A nanobody against a phage portal protein

The surface this nanobody covers on its target, a phage portal protein, is made of a helical face, the loop just after it, and a stretch of helix and loop near the end of the chain. Structures are modelled, and each call on whether binding rises, falls or holds is computed, not measured.

Target sequence: MGYLYDEGVFSAPETALTAAEIEARKVALVQSFMDAAARSLRYDSIANAITYADEPAVPKFQSEGQAFRAWRSLVWARCYEILADVEAGERDVPSDGELIDQLPRLQLPGSGAGN

Starting nanobody: QVQLVESGGGLVQAGGSLRLSCAVSGRTFLNLIVGWFRQAPGKEREFVAGIHVFADLKYVADSAKGRFTISRDNAKNSVYLQMDSLKPEDTALYYCAATENEYFDLVKDEGFYDYWGQGTQVTVSS

Backbone model:
């Protein structure tokens, strides 16, 4: 398999990803999905948001941390179900968008009550 | 650069349903927060619902809560507003709006949004 040359710039041809590489990319996507939710509410990451779950000093932070903690578990549980179905040949590997569409929705305390 | 095209408006009887679509052009769809706003004749434009596309965080205004649902379809680069149990008071020009800003706590603020569609008319008859 040859490489394409252009003025000292070396580019590799695209190659098909292995199953392990596809899984690693999907895992990274799911982690990014959860971190994006946390960052959108001004936390550094979902891991950071969760550190407030057992800290009562600011009740809003605690309740959000608890919601993020529970949600993270539900998201990974759903991902493992999807992976098992793919490995069993019962479904195709989802696209990135299809995967995100199948994940549980974060339910934040108070946001629905006030609006 | 982001472009938004609303569709799905029309005339419907009270108690009926409509589904509005906001087709988003560009490769930045997953980076967007998308909001629906409406403006009835003689009134100021008001927030209806919003979504953080990637994170699937949703927020629905009190006037629409329980009746309207916001969703997205990442394959079609589209955001939807499902409107059920429609009332004459829902009659308005409906706009979708978008921003590349990531902070969802600003979702209700009209000034938060950088891109706006042309609007689609919804008319609910009694």
């Amino acid at each position: 398999m040859g490489y394409l040359y252009d003025e000292g710039v070396f580019s590799a041809p695209e190659t098909a990803l292995t199953a392990a590489e596809i899984e690693a990319r999907k895992v990274a996507l799911v982690q990014s999905f959860m971190d994006a939710a946390a960052r959108s509410l001004r936390y550094d990451s979902i891991a950071n948001a969760i550190t407030y779950a057992d800290e009562p000093a600011v009740p809003k932070f605690q309740s959000e941390g608890q919601a993020f903690r529970a949600w993270r578990s539900l998201v990974w549980a759903r991902c493992y179900e999807i992976l098992a179905d793919v490995e069993a040949g019962e479904r195709d590997v989802p696209s990135d968008g299809e995967l995100i569409d199948q994940l549980p929705r974060l339910q934040l305390p108070g946001s629905g009550a006030g609006n | 650069q982001v472009q938004l095209v609303e569709s799905g408006g029309g005339l419907v009887q009270a108690g009926g349903s409509l589904r509005l679509s906001c087709a988003v052009s560009g490769r930045t769809f997953l980076n967007l927060i998308v909001g629906w706003f409406r403006q009835a004749p003689g009134k100021e434009r008001e927030f209806v619902a919003g979504i953080h596309v990637f994170a699937d965080l949703k927020y629905v205004a009190d006037s629409a809560k329980g009746r309207f649902t916001i969703s997205r379809d990442n394959a079609k680069n589209s955001v939807y507003l499902q409107m059920d149990s429609l009332k004459p008071e829902d009659t308005a020009l409906y706009y979708c709006a978008a921003t590349e800003n990531e902070y969802f706590d600003l979702v209700k603020d009209e000034g938060f949004y950088d891109y706006w569609g042309q609007g689609t008319q919804v008319t609910v008859s009694s």

Numbering is sequential along each chain, with no antibody scheme applied. At the start, the binder's CDR2 lies across target residues Phe33, Ala37 and Arg105, its CDR3 meets target Ser40 and Arg42, and its framework reaches target Asp101. Every mutation is in the binder and is compared with the baseline, the best design up to that point.

Step 1. When introduced into CDR3, asparagine in place of Phe104 is predicted to impair binding severely. Phe104 makes a backbone-to-backbone hydrogen bond with target Ser40, whereas the mutant has no reliable pose. Asparagine has the same backbone groups, so the bond alone does not explain the loss; the ring may help hold the loop in position. The starting design remains the baseline.

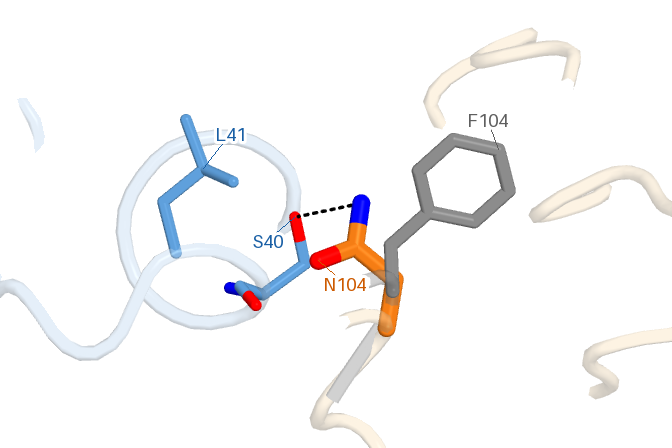
Asparagine in place of Phe104 near target Ser40 and Leu41, with the old side chain gray, the new one orange and target residues blue. Throughout, dashed lines are the polar contacts of just the one model drawn; some don't hold up in repeat predictions, and the text doesn't count them.

Step 2. The form with leucine in place of Phe54, in CDR2, is predicted to perform worse than the baseline. The ring rests on target Leu29, Ser32, Phe33, Ala36 and Ile100, and with leucine the complex cannot be placed confidently. A smaller side chain probably covers too little of this mostly nonpolar patch. Phe54 stays.

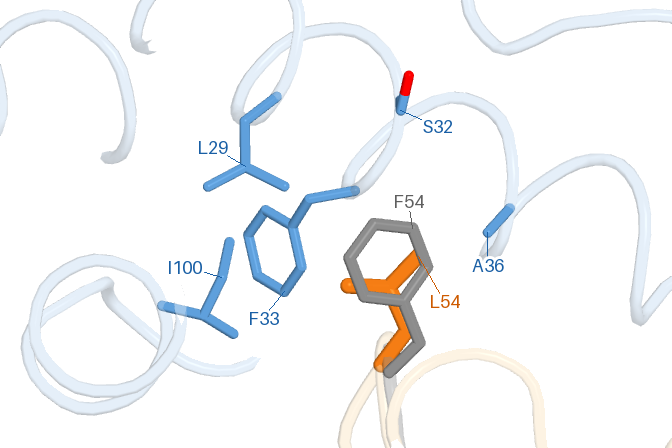
Leucine in place of Phe54, with target Leu29, Ser32, Phe33, Ala36 and Ile100.

Step 3. Computed scoring places threonine in place of Lys58, in CDR2, far above the baseline. Both side chains lie against target Arg105. Lysine puts a positive charge beside another, so the gain plausibly comes from removing that repulsion while keeping the contact. The Thr58 design becomes the baseline.

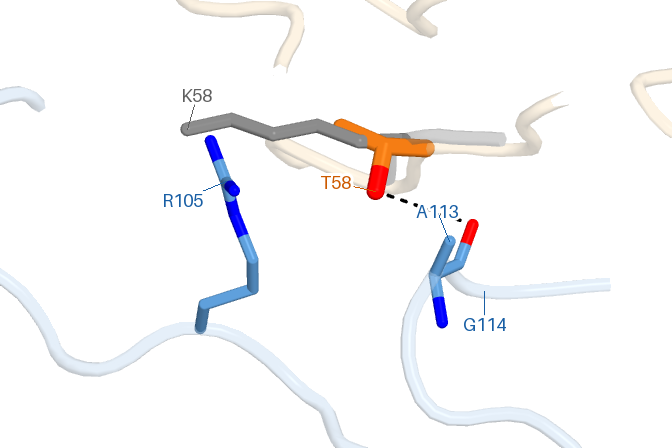
Threonine in place of Lys58, with target Arg105, Ala113 and Gly114.

Step 4. For isoleucine in place of Leu57, glutamine in place of Tyr103 and aspartate in place of Phe104, predicted binding is much lower. In the baseline, Leu57 touches target Ala37 and Leu106, while Tyr103 lies on target Ser40 and Arg42. The variant finds no dependable arrangement. Losing neighbouring CDR3 rings is a possible cause, but the mutations cannot be separated, and all are dropped.

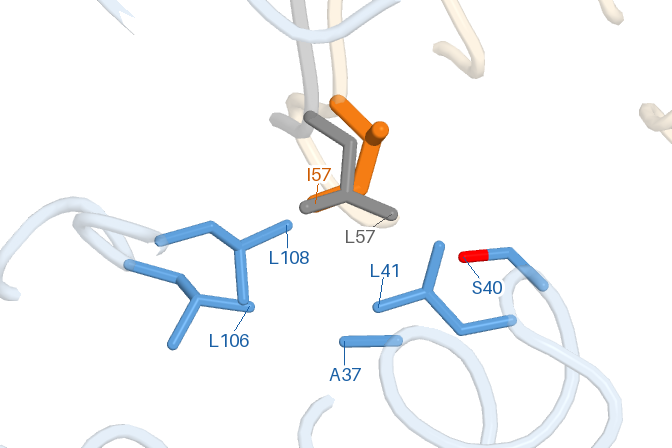
Isoleucine in place of Leu57, with target Ala37, Ser40, Leu41, Leu106 and Leu108.

Step 5. Introducing glutamine in place of Leu57, aspartate in place of Tyr59 and tyrosine in place of Phe104 sharply lowers predicted affinity. Tyr59 only grazes target Ala113, and the variant's pose is uncertain. A polar amide may sit poorly where Leu57 meets nonpolar target side chains, though any of the mutations could be responsible. The baseline stands.

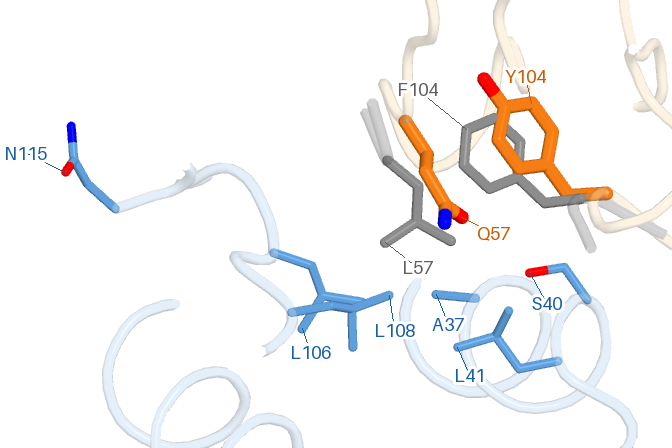
Glutamine in place of Leu57 and tyrosine in place of Phe104, with target Ala37, Ser40, Leu41, Leu106, Leu108 and Asn115.

Step 6. With lysine in place of Asp56, lysine in place of Tyr103 and methionine in place of Phe104, the binder is expected to bind far less tightly. Asp56 forms a salt bridge with target Arg105, and Tyr103 adjoins target Arg42, so each lysine would land by an arginine. No trustworthy pose emerges. Repulsion is a reasonable guess, although Phe104 is lost too, and nothing is kept.

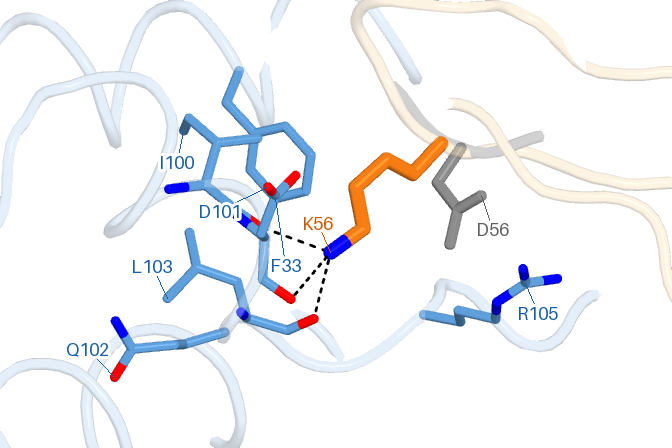
Lysine in place of Asp56, with target Phe33, Ile100, Asp101, Gln102, Leu103 and Arg105.

Step 7. Once in the binder, asparagine in place of Ile51 greatly impairs predicted binding. This CDR2 isoleucine only brushes target Arg105, and asparagine makes no lasting contact. The losses appear elsewhere: binder Asn74 gives up its packing and a hydrogen bond with target Asp101, and binder Tyr103 leaves target Ser40. Ile51 may therefore support the binder's own shape, and it is retained.

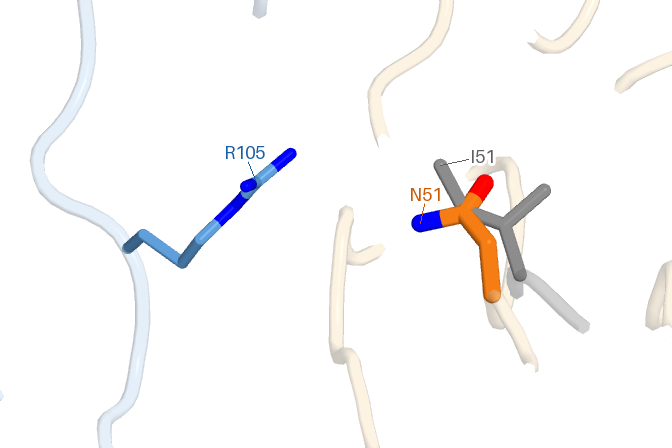
Asparagine in place of Ile51, with target Arg105.

Step 8. Against the target, the form with leucine in place of Ala55 performs far worse than the baseline in the model. The small CDR2 alanine sits against target Ala37, while the leucine variant has no convincing placement. Leucine's branched shape may fit this part of the helix badly, but without a pose that is conjecture. The mutation is discarded.

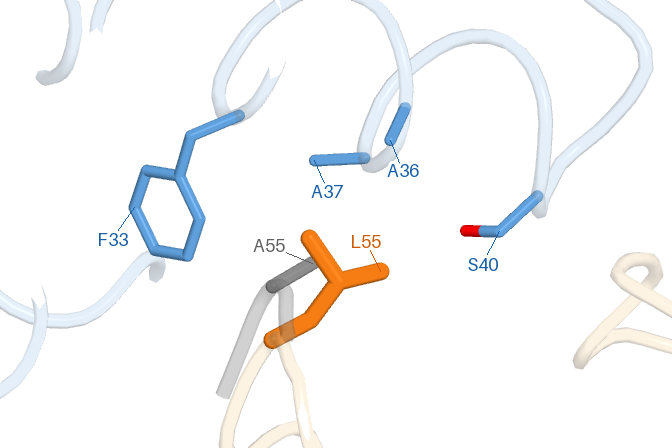
Leucine in place of Ala55, with target Phe33, Ala36, Ala37 and Ser40.

Step 9. The calculation puts leucine in place of Phe54, serine in place of Asp56 and tyrosine in place of Phe104 far below the baseline. Leu54 keeps target Phe33, Ala36 and Ile100 but misses Leu29 and Ser32. Ser56 trades the salt bridge with target Arg105 for a hydrogen bond involving backbone. Tyr104 keeps its bond to target Ser40 and packs against that residue and Leu41, while binder Tyr103 loses Ser40. Leu54 is already unfavorable alone and probably contributes. The set is dropped.

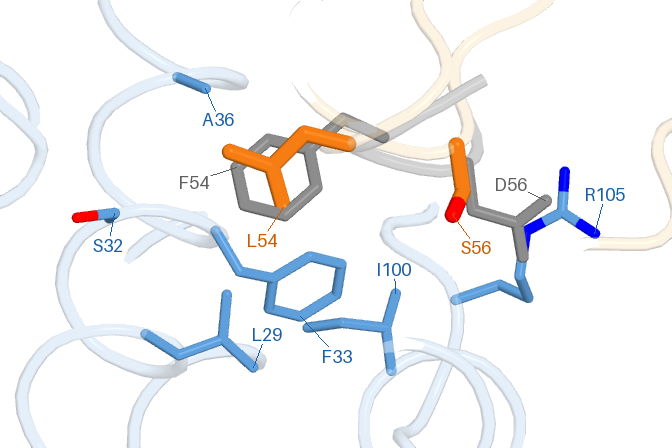
Leucine in place of Phe54 and serine in place of Asp56, with target Leu29, Ser32, Phe33, Ala36, Ile100 and Arg105.

Step 10. For glycine in place of Asp56, phenylalanine in place of Leu57 and methionine in place of Glu102, computed binding is much lower. Glu102, in CDR3, makes only glancing contact with target Arg39 and Ser40 in this baseline. The variant cannot be positioned reliably. It removes acids near target arginines and adds bulk at position 57, either of which might hurt. The baseline is unchanged.

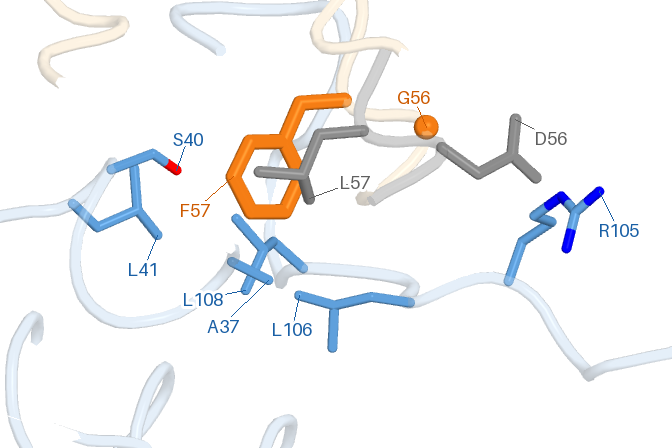
Phenylalanine in place of Leu57 and glycine in place of Asp56, with target Ala37, Ser40, Leu41, Arg105, Leu106 and Leu108.

Step 11. Introducing threonine in place of Phe54 lowers modelled affinity steeply. The ring's packing around target Phe33 and Ile100 gives way to an unresolved pose. Threonine is smaller and more polar than the leucine of step 2 and fares worse, suggesting that this patch rewards a broad hydrophobic surface. Phe54 is kept.

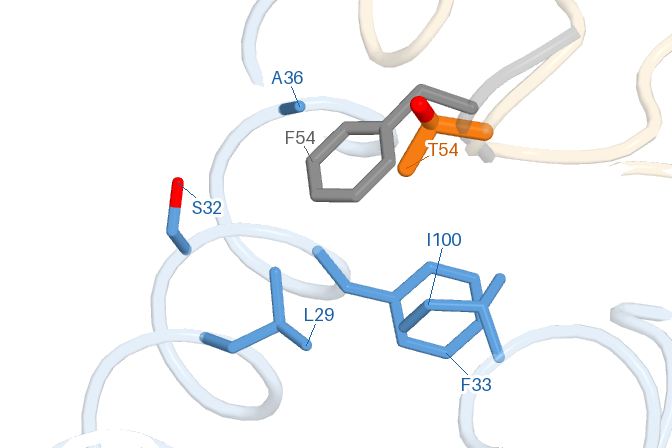
Threonine in place of Phe54, with target Leu29, Ser32, Phe33, Ala36 and Ile100.

Step 12. Given glutamine in place of Tyr103, tyrosine in place of Phe104 and lysine in place of Leu106, the binder is predicted to bind much less tightly. Binder Leu106 just reaches target Arg42, and the variant has no credible pose. These CDR3 mutations remove a ring from beside that arginine and bring a positive charge near it, but their separate effects are unknown. None goes forward.

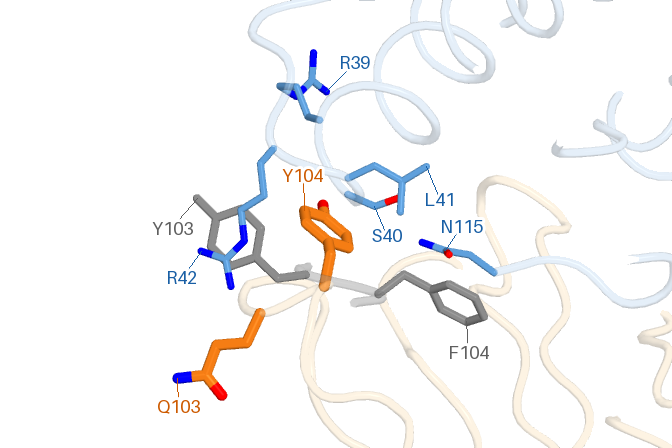
Tyrosine in place of Phe104 and glutamine in place of Tyr103, overlaid on the baseline pose with target Arg39, Ser40, Leu41, Arg42 and Asn115.

Step 13. When introduced together, valine in place of Phe54, proline in place of Tyr59 and phenylalanine in place of Leu106 are expected to impair binding heavily. The binder shifts, leaving Val54 on target Phe33 and Ala37, Pro59 on target Asn115, and Phe106 still skimming target Arg42. Binder Leu30 and Ala75 find new contacts, but binder Arg72 loses its salt bridge with target Asp101, Leu57 leaves target Leu106, and Tyr103 leaves target Ser40. The new packing apparently does not compensate, and the baseline holds.

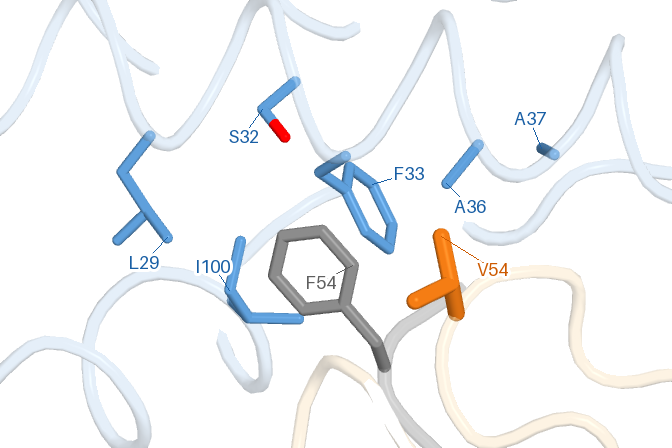
Valine in place of Phe54, with target Leu29, Ser32, Phe33, Ala36, Ala37 and Ile100.

Step 14. The form with isoleucine in place of Thr28, asparagine in place of Asp56 and glutamate in place of Thr58 is predicted to perform better than the baseline. Position 28, in CDR1, has no persistent target contact either way. Asn56 gives up the salt bridge with target Arg105 but hydrogen-bonds to it, while Glu58 takes over the salt bridge and also touches target Ala113. Binder Val60 and Lys65 gain contacts with the target's tail, and Phe104 replaces Tyr103 in packing against target Ser40. An acid at 58 fits the charge argument of step 3, though it is not tested alone. This variant becomes the baseline.

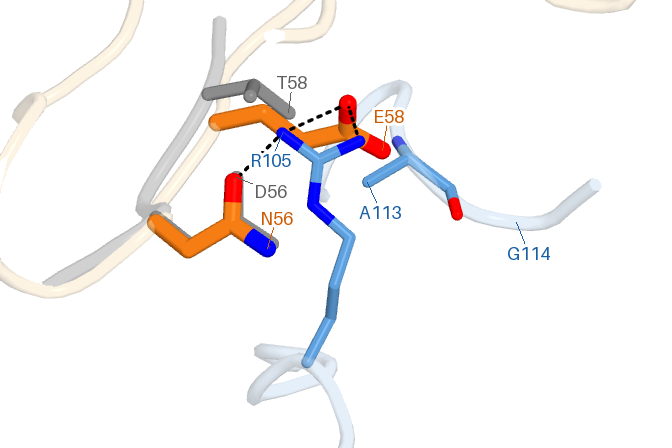
Glutamate in place of Thr58 and asparagine in place of Asp56, with target Arg105, Ala113 and Gly114.

Step 15. Computed scoring ranks phenylalanine in place of Ala55, glycine in place of Asn56 and tyrosine in place of Phe112 below the baseline. Phe55 spreads over target Phe33, Ala36, Ala37 and Ser40, and the pose moves, taking binder Phe54 off target Leu29, Ser32 and Ala36. Gly56 loses the contacts with target Arg105 and bonds to the backbone of target Leu106, while binder Glu58 gains backbone bonds with target Leu106 and Leu108. Position 112 has no stable target contact before or after. Losing the Asn56 side chain may outweigh the gains, but no variant isolates it. The set is not kept.

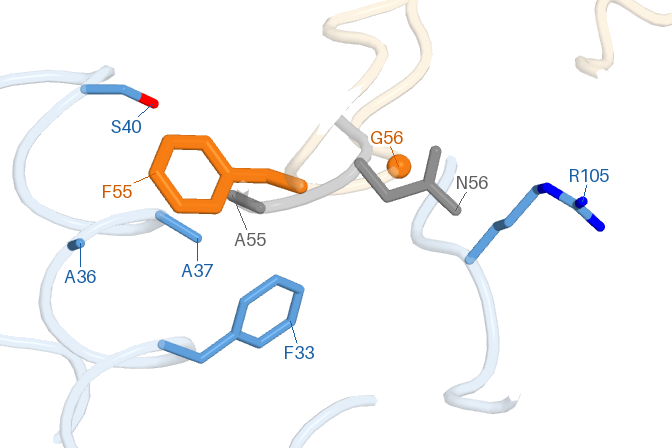
Phenylalanine in place of Ala55 and glycine in place of Asn56, with target Phe33, Ala36, Ala37, Ser40 and Arg105.

Step 16. For threonine in place of Ile28, phenylalanine in place of Ala55 and isoleucine in place of Leu57, predicted binding is higher. The restored Thr28 still makes no regular target contact. Phe55 covers the same helical patch as in step 15, and Phe54 withdraws as before. Ile57 holds target Leu106 and Leu108 and exchanges Leu41 for Ala37. In the shifted pose, binder Asn56 and Glu58 pair backbones with target Leu106, and Glu58 also with Leu108. Since step 15 shows a similar shift, the difference may lie in keeping Asn56 or adding Ile57. All three mutations enter the baseline.

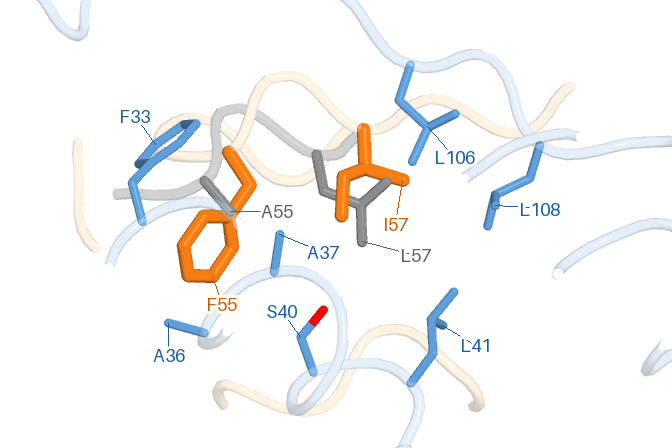
Isoleucine in place of Leu57 and phenylalanine in place of Ala55, with target Phe33, Ala36, Ala37, Ser40, Leu41, Leu106 and Leu108.

Step 17. Introducing valine in place of Phe55 greatly lowers predicted affinity. Valine touches target Phe33, Ala36 and Ala37 but falls short of Ser40. The pose shifts, and binder Phe54 regains target Leu29 and Ala36, but Asn56 and Glu58 lose their backbone bonds with target Leu106, and Ile57 loses target Leu108. This single mutation suggests that the ring helps keep CDR2 aligned with the target loop. Phe55 stays.

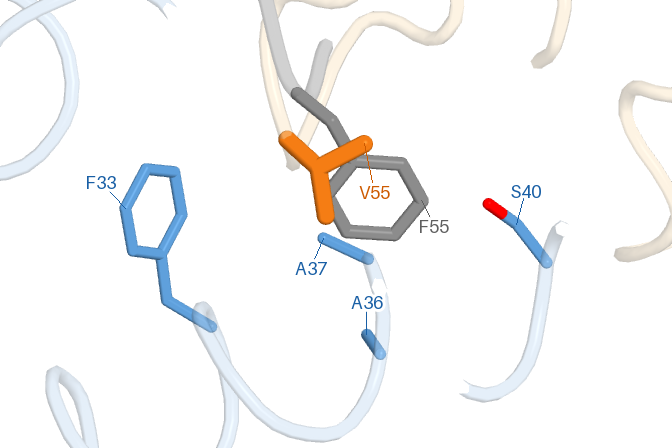
Valine in place of Phe55, with target Phe33, Ala36, Ala37 and Ser40.

Step 18. With isoleucine in place of Phe55, phenylalanine in place of Tyr103 and leucine in place of Lys108, the binder is expected to bind far less tightly. Ile55 also misses target Ser40. Phe103 preserves the packing on target Ser40 and Arg42, while the new leucine loses the lysine's contact with target Asn115. Binder Asn56 loses its bond with target Leu106, and Ile57 comes off target Ala37 and Leu108. The resemblance to step 17 points toward position 55, without proving it. The baseline is unchanged.

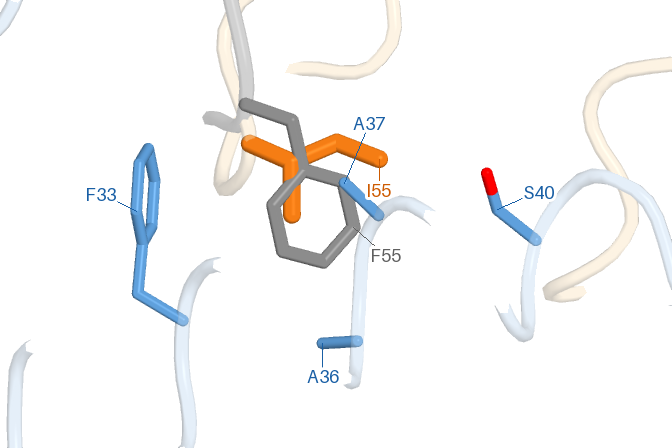
Isoleucine in place of Phe55, with target Phe33, Ala36, Ala37 and Ser40.

The best design overall is that of step 16. It carries Phe55, Asn56, Ile57 and Glu58, has a confidently modelled interface, and is predicted to bind far better than the start.

Final nanobody: QVQLVESGGGLVQAGGSLRLSCAVSGRTFLNLIVGWFRQAPGKEREFVAGIHVFFNIEYVADSAKGRFTISRDNAKNSVYLQMDSLKPEDTALYYCAATENEYFDLVKDEGFYDYWGQGTQVTVSS

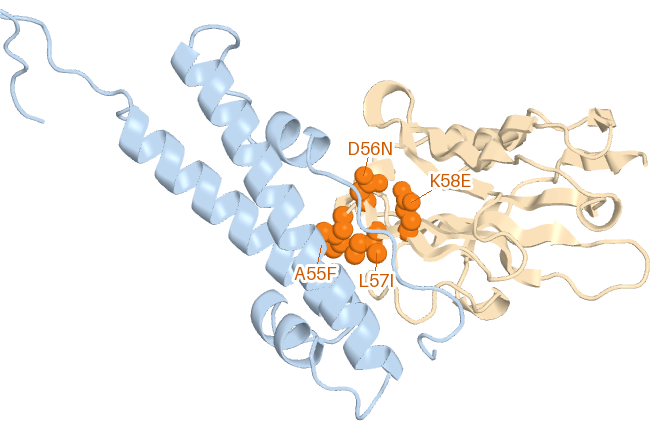
The final complex, with the target pale blue, the binder pale orange and the side chains that differ from the start as orange spheres.

For this target, the predictions favor an interface centred on CDR2. Binder position 54 needs phenylalanine against target Phe33 and Ile100. In the final setting, position 55 wants another on the helix from target Phe33 to Ser40, with a branched hydrophobic residue at 57 meeting target Ala37, Leu106 and Leu108. Around target Arg105, the favored pair is asparagine at 56 and glutamate at 58, whose backbones also bond to the target loop.

Beyond CDR2, the predictions favor keeping binder Tyr103, Phe104 and Asp105 around target Ser40 to Arg42, and binder Arg72 and Asn74 on target Asp101, although of these only Phe104 is mutated alone. They argue against smaller side chains at 54, branched aliphatic ones at 55, asparagine at 51 or 104, and positive charge beside the target's arginines.